# Binding MJ0157: a greasy patch among charged residues

A binder for this site on MJ0157, an uncharacterized protein from Methanocaldococcus jannaschii, faces a mixed surface. Nonpolar side chains on the target's strands and on one helix lie among charged groups, and covering the former risks stripping water from the latter.

Target sequence: MGYMDEVNIKVGDYVVYINTGTKGRVVDIRKDENGDIWVVLDNNLMYRPHLLRVIDKSKITERKEDIDEVVKKLEKEELEEGKLIDLDLGDACGAG

Starting design, a helical minibinder of 93 residues: HGPLSRRELRRLIRILRRHLRRHKRRRGSKRLRRRLIREAERIARTFLRRPEAYSEKILRALARIYYDLETASSDNELEDIIYNFIWFIEQLL

Backbone model:
Amino acid sequence: MGYMDEVNIKVGDYVVYINTGTKGRVVDIRKDENGDIWVVLDNNLMYRPHLLRVIDKSKITERKEDIDEVVKKLEKEELEEGKLIDLDLGDACGAG
Amino acid sequence: HGPLSRRELRRLIRILRRHLRRHKRRRGSKRLRRRLIREAERIARTFLRRPEAYSEKILRALARIYYDLETASSDNELEDIIYNFIWFIEQLL
Repeated sequence: MGYMDEVNIKVGDYVVYINTGTKGRVVDIRKDENGDIWVVLDNNLMYRPHLLRVIDKSKITERKEDIDEVVKKLEKEELEEGKLIDLDLGDACGAG
Repeated sequence: HGPLSRRELRRLIRILRRHLRRHKRRRGSKRLRRRLIREAERIARTFLRRPEAYSEKILRALARIYYDLETASSDNELEDIIYNFIWFIEQLL
């Protein structure tokens, strides 16, 4: 079990993000300004290689995010936040 | 309404970078962690309220970022999500 599977990721591979089960195809591998490696998927997001596992493309059963569901959750959270009296008016940095 | 301007996008990036830096200086602070998450969600909501201005692919990426923010369990994981979000916004410039 002492292998380094995250170093074998390359463009075209199919991967899964271990935290959420998000799956995708690798479209790019890039370095940031600190030299850290990021893997870009076809969902337009980037992930750390050590949090990805290579999977067979036959296992790509894409779950598409429901945008309306996310919007409803955000609206519900705002209502509940208002009841908790979170008056976050003091972000002076936003005044610019 | 229309899409966010380049000036507005740069402002959102600055806000995220500022909160990310504050979080990095005091990892373990529940207060700073909660503040970073709430500001990132507020920024994501700015895009999601303009569904006609952005492609479905862009809106799905924003929805994914929102879900990842809700499931982040460590300071390192949260910081990676915010770094991803900043990079994503930069691609819109």

All structures and binding outcomes here are computational estimates, and none has been measured. Each candidate is made from the current lead, the best design so far, and compared with it.

## The target's strands and nearby loops

The first candidate carries W87Y in binder helix 4, where tryptophan lies against target R30, V40, L45 and M46. Predicted affinity is far lower. No reliable bound arrangement emerges, so we can only infer that the smaller, more polar ring covers this patch poorly.

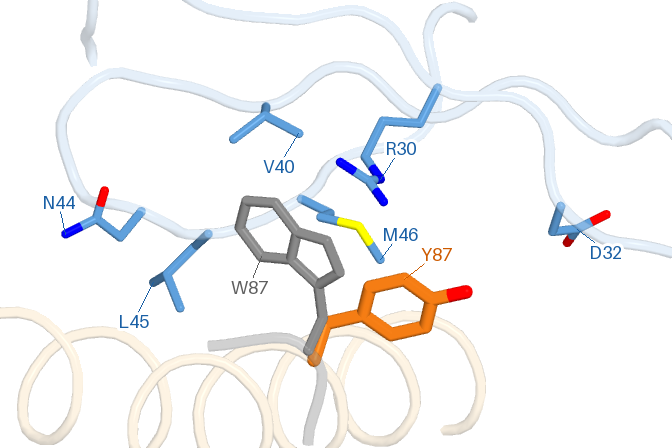
W87Y, with the old side chain gray, the new one orange, and target residues including V40, L45 and M46 blue. These views use one predicted model apiece and draw its polar contacts as dashes; only those that persist from model to model count as bonds in the text.

R64K and E70N come together in helix 3. Binder R64 hydrogen-bonds to target T22, touches L45 and forms a salt bridge with E65, while binder E70 sits near the like-charged target E77. The pair is predicted to bind more weakly. Lysine keeps the salt bridge but loses the hydrogen bond, asparagine makes no lasting contact, and the binder shifts. Neither mutation can be blamed alone.

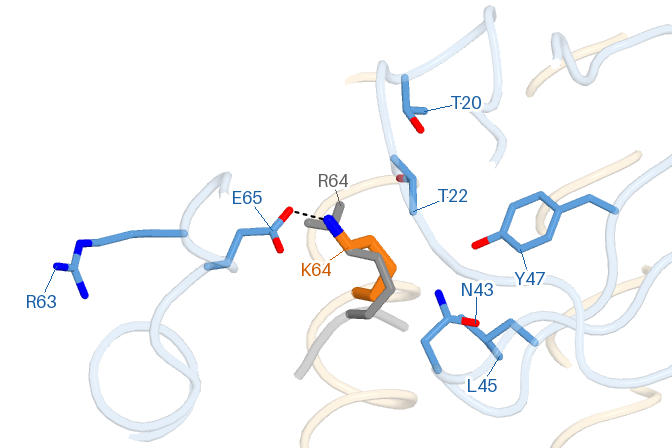
R64K among target T22, L45, R63 and E65.

R60Q replaces a helix 3 arginine that touches target K64 and I67 and hydrogen-bonds to the backbone of E65. Predicted affinity is higher, and this becomes the current lead. Glutamine keeps the backbone bond and rests against target K64 and E65, probably benefiting from having no positive charge beside that lysine.

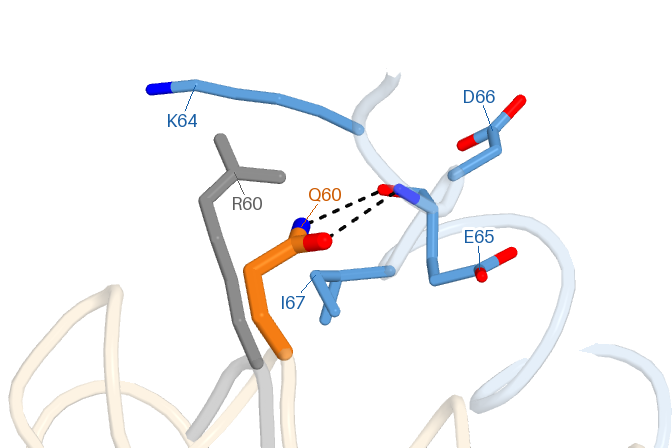
R60Q beside target K64, E65 and I67.

## Binder helix 1 and the aromatic contacts

L12F alters a helix 1 leucine with no persistent target contact. Predicted affinity is about the same, and the mutation is not kept. Phenylalanine finds no steady partner either, which likely explains the indifference.

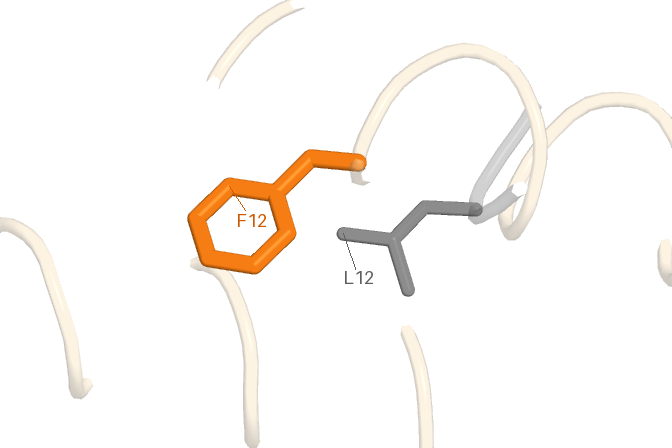
L12F, with no target residue close enough to draw.

Y66W enlarges a helix 3 ring that lies along target V70, K73 and L74 and hydrogen-bonds to target E77. Predicted binding hardly changes, so tyrosine stays. Tryptophan touches the same residues without the hydrogen bond; its extra surface may compensate.

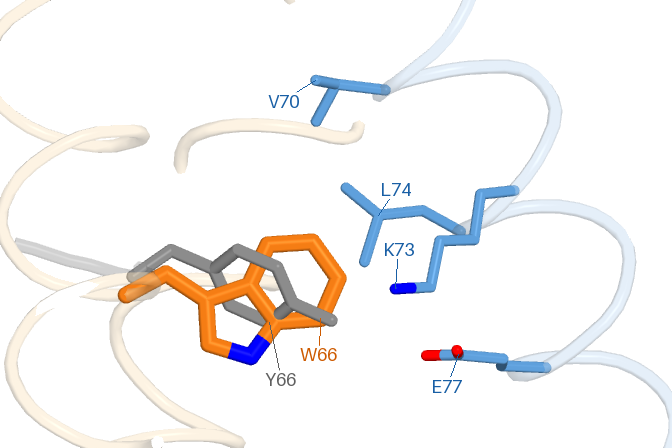
Y66W against target V70, K73, L74 and E77.

W87M puts a flexible chain where the binder's tryptophan covers target V40, L45 and M46. Predicted affinity is probably lower, and tryptophan remains. Methionine reaches only target M46, suggesting that a greasy side chain also needs breadth here.

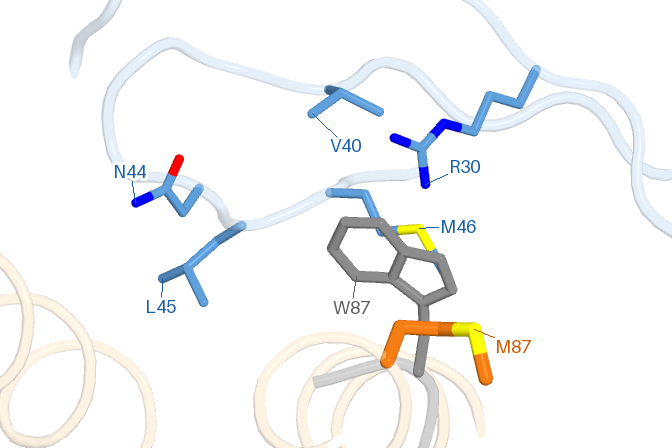
W87M near target V40, L45 and M46.

## The target's loops and strand backbone

Q60R is paired with N84M in helix 4. Binder Q60 touches target K64 and E65, bonding to the latter's backbone; binder N84 touches target L45 and M46, bonding to the M46 backbone. The candidate is predicted to bind slightly more tightly, and both mutations carry forward. Arginine keeps its position's backbone bond and adds target I67, while methionine retains the nonpolar contacts without a hydrogen bond. This comparison cannot separate their contributions.

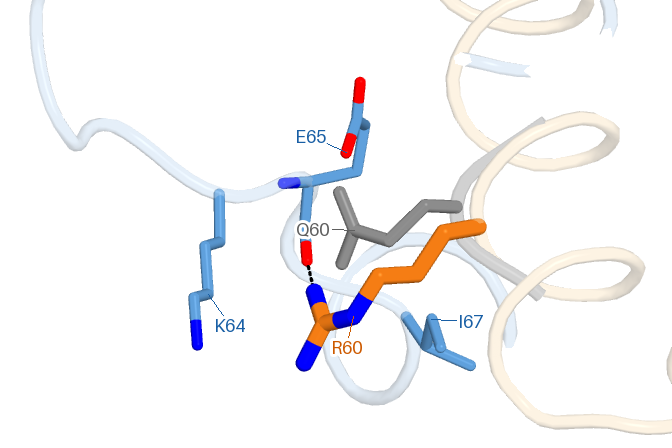
Q60R beside target K64, E65 and I67.

R60P replaces that arginine, which spans target K64, E65 and I67. This candidate is predicted to bind far more weakly. Proline touches only target K64, the backbone bond disappears, and the binder moves. Lacking an amide hydrogen, proline may also distort helix 3.

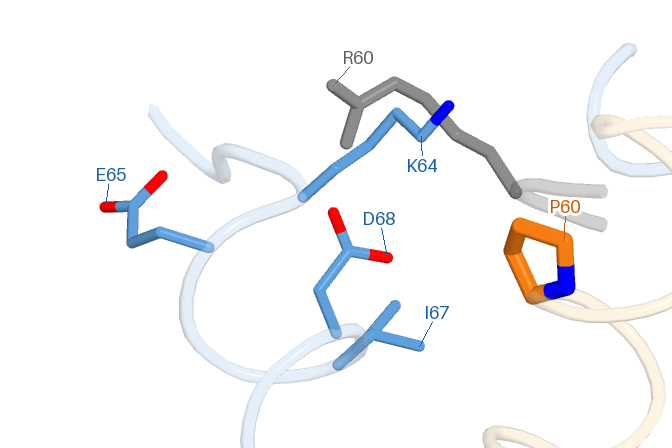
R60P near target K64, E65, I67 and D68.

K57R changes a helix 3 lysine resting against target N44. With predicted affinity essentially level, the current lead stands. Arginine hydrogen-bonds to target N44 and the D42 backbone, but losses elsewhere, including binder R60's backbone bond, may cancel the gain.

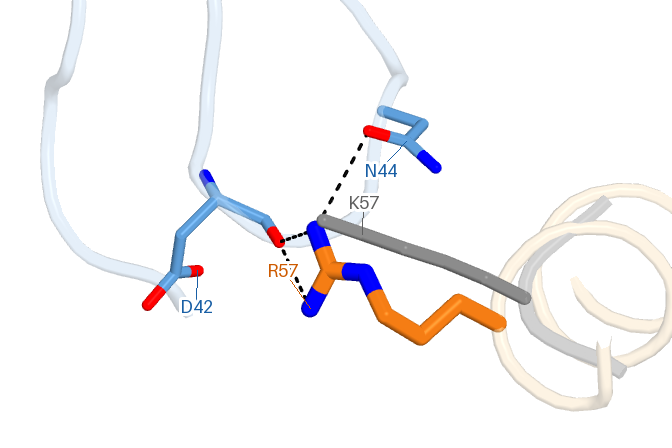
K57R next to target D42 and N44.

R60E reverses the charge of the binder residue contacting target K64, E65 and I67. Predicted affinity is lower. Glutamate touches only target I67 and loses the backbone bond as the binder shifts. Repulsion from target E65 is a plausible cause.

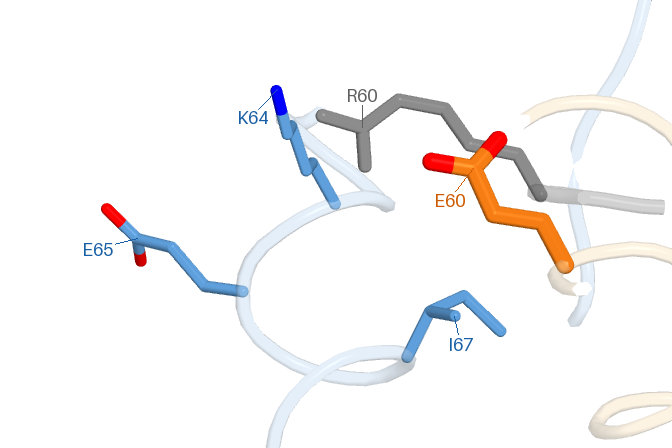
R60E with target K64, E65 and I67.

## The target's acidic helix

E41K reverses a charge in binder helix 2, where glutamate sits close to target E77. The candidate is predicted to bind more tightly and becomes the current lead. Lysine forms a salt bridge with target E77 and leans on L74, apparently turning repulsion into attraction.

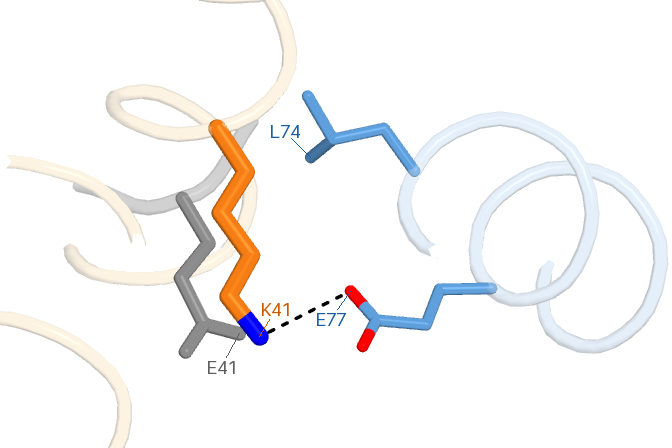
E41K facing target L74 and E77.

K41L substitutes a nonpolar side chain for the lysine engaging target L74 and E77. Weaker binding is predicted, so lysine stays. Leucine makes no stable contact and the binder repositions, suggesting that the positive charge itself contributes.

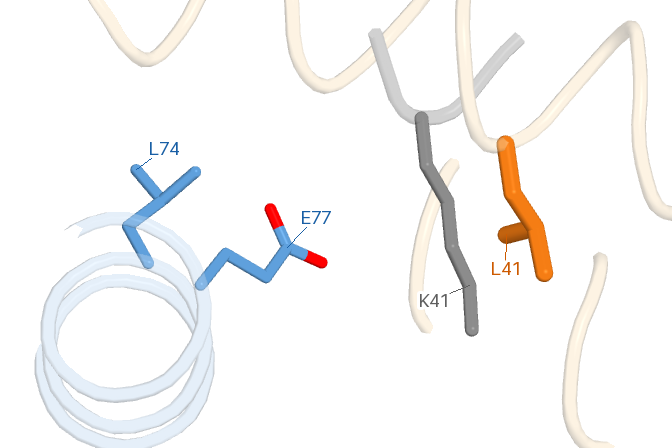
K41L near target L74 and E77.

K41R comes with E77F in binder helix 4. The lysine contacts target L74 and E77, while the binder's own E77 hydrogen-bonds to target Y17 and N19. Predicted affinity is much the same, and neither mutation is kept. Arginine preserves the salt bridge, and phenylalanine lies against target Y17, N19 and T20. Both may be tolerated, or their effects may offset.

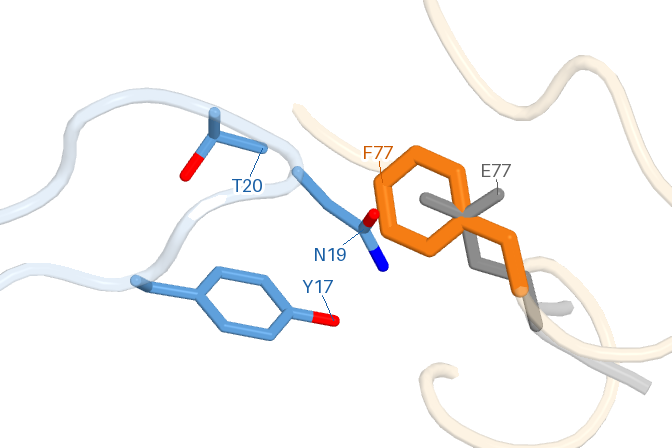
Binder E77F beside target Y17, N19 and T20.

## The contact faces of binder helices 3 and 4

E70K and W87L alter the binder glutamate near target E77 and the tryptophan covering target V40, N44, L45 and M46. Together they give a far lower predicted affinity. Lysine meets another like charge, target K73, and leucine touches only target W38. Losing the broad ring is a likely contributor, given the other replacements there, but its effect is not isolated.

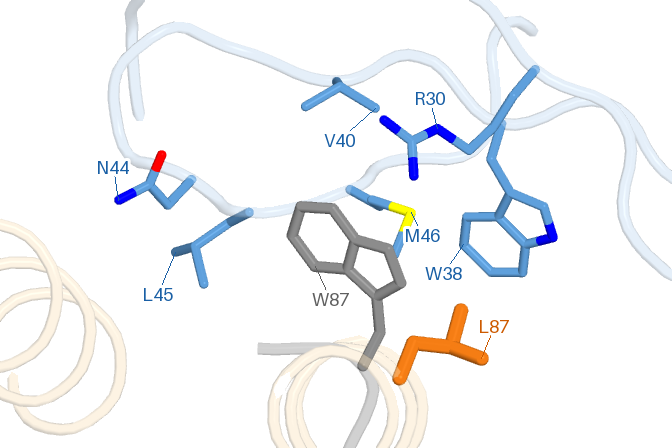
W87L among target W38, V40, L45 and M46.

M84N restores asparagine where the binder's methionine touches target L45, M46 and Y47. No appreciable change in binding is predicted, and methionine stays. Asparagine gives up target Y47 but regains the M46 backbone bond, seemingly an even trade.

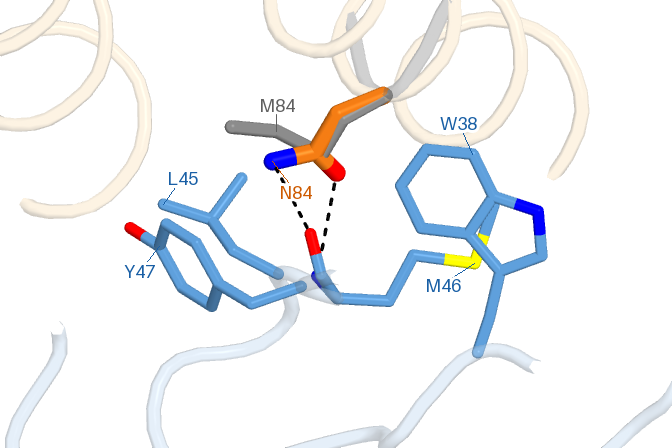
M84N near target W38, L45, M46 and Y47.

A63K lengthens a small helix 3 residue nestled against target E65 and V70. The candidate is predicted to bind more weakly. Lysine touches target I67 and V70, but the binder shifts and helix 2 loses contacts with target L74 and E81. There may be too little room for a long, charged chain.

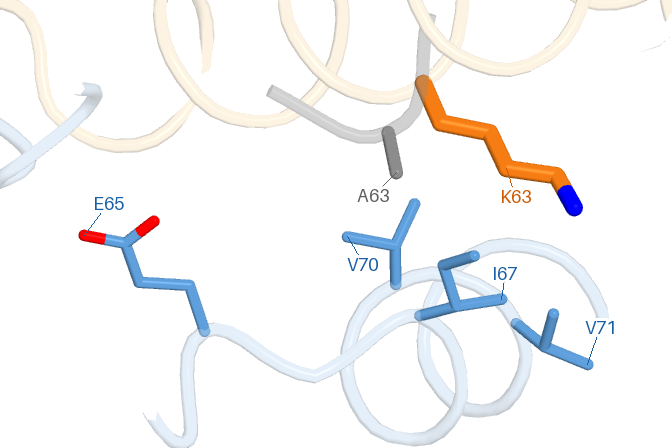
A63K among target E65, I67, V70 and V71.

R60Q is tried in the current lead, whose arginine touches target K64, E65 and I67, with its charge close to that of K64. Predicted affinity is higher, and the mutation is kept. Glutamine restores the hydrogen bond to the target E65 backbone and still touches K64, presumably without the repulsion.

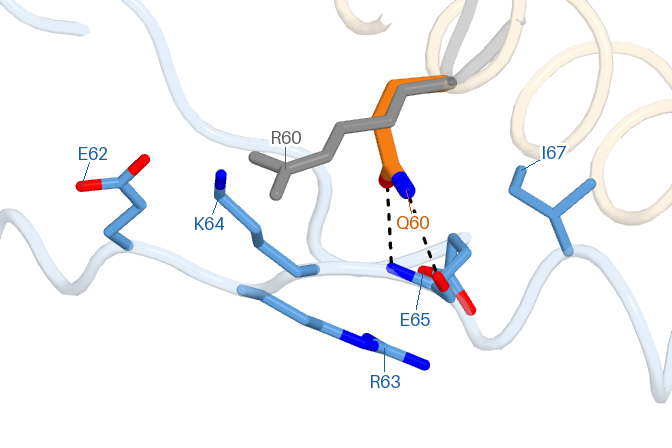
R60Q beside target R63, K64, E65 and I67.

## The whole interface

This last candidate is the best overall. It differs from the start by E41K, R60Q and N84M, and is predicted to bind far more tightly.

Final sequence: HGPLSRRELRRLIRILRRHLRRHKRRRGSKRLRRRLIREAKRIARTFLRRPEAYSEKILQALARIYYDLETASSDNELEDIIYMFIWFIEQLL

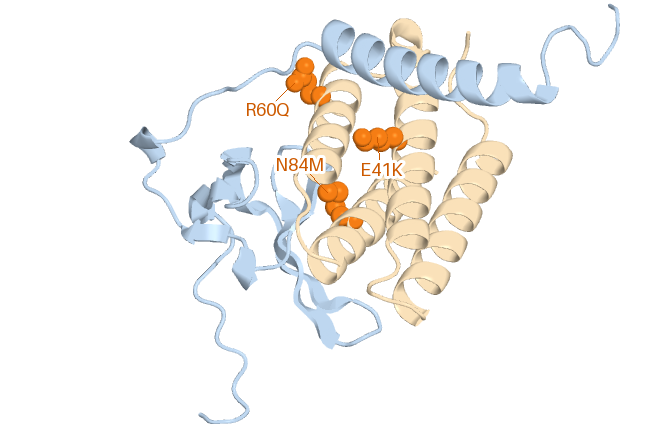
The final complex, with the target pale blue, the binder pale orange, and the side chains changed by E41K, R60Q and N84M as orange spheres.

Over target V40, L45 and M46, the predictions favor a broad tryptophan at binder position 87, with either methionine or asparagine at 84. Along the target's helix, they favor a positive side chain at binder position 41, opposite target E77, and accept tyrosine or tryptophan at binder position 66. Beside target K64 and E65, they favor glutamine at binder position 60, neutral yet able to hydrogen-bond to the backbone.

The predictions argue against smaller side chains at binder position 87, proline or glutamate at 60, glutamate or leucine at 41, and lysine in place of the compact alanine at 63. Overall, they favor a binder that covers the nonpolar patch broadly and suits each charge to its immediate neighbors.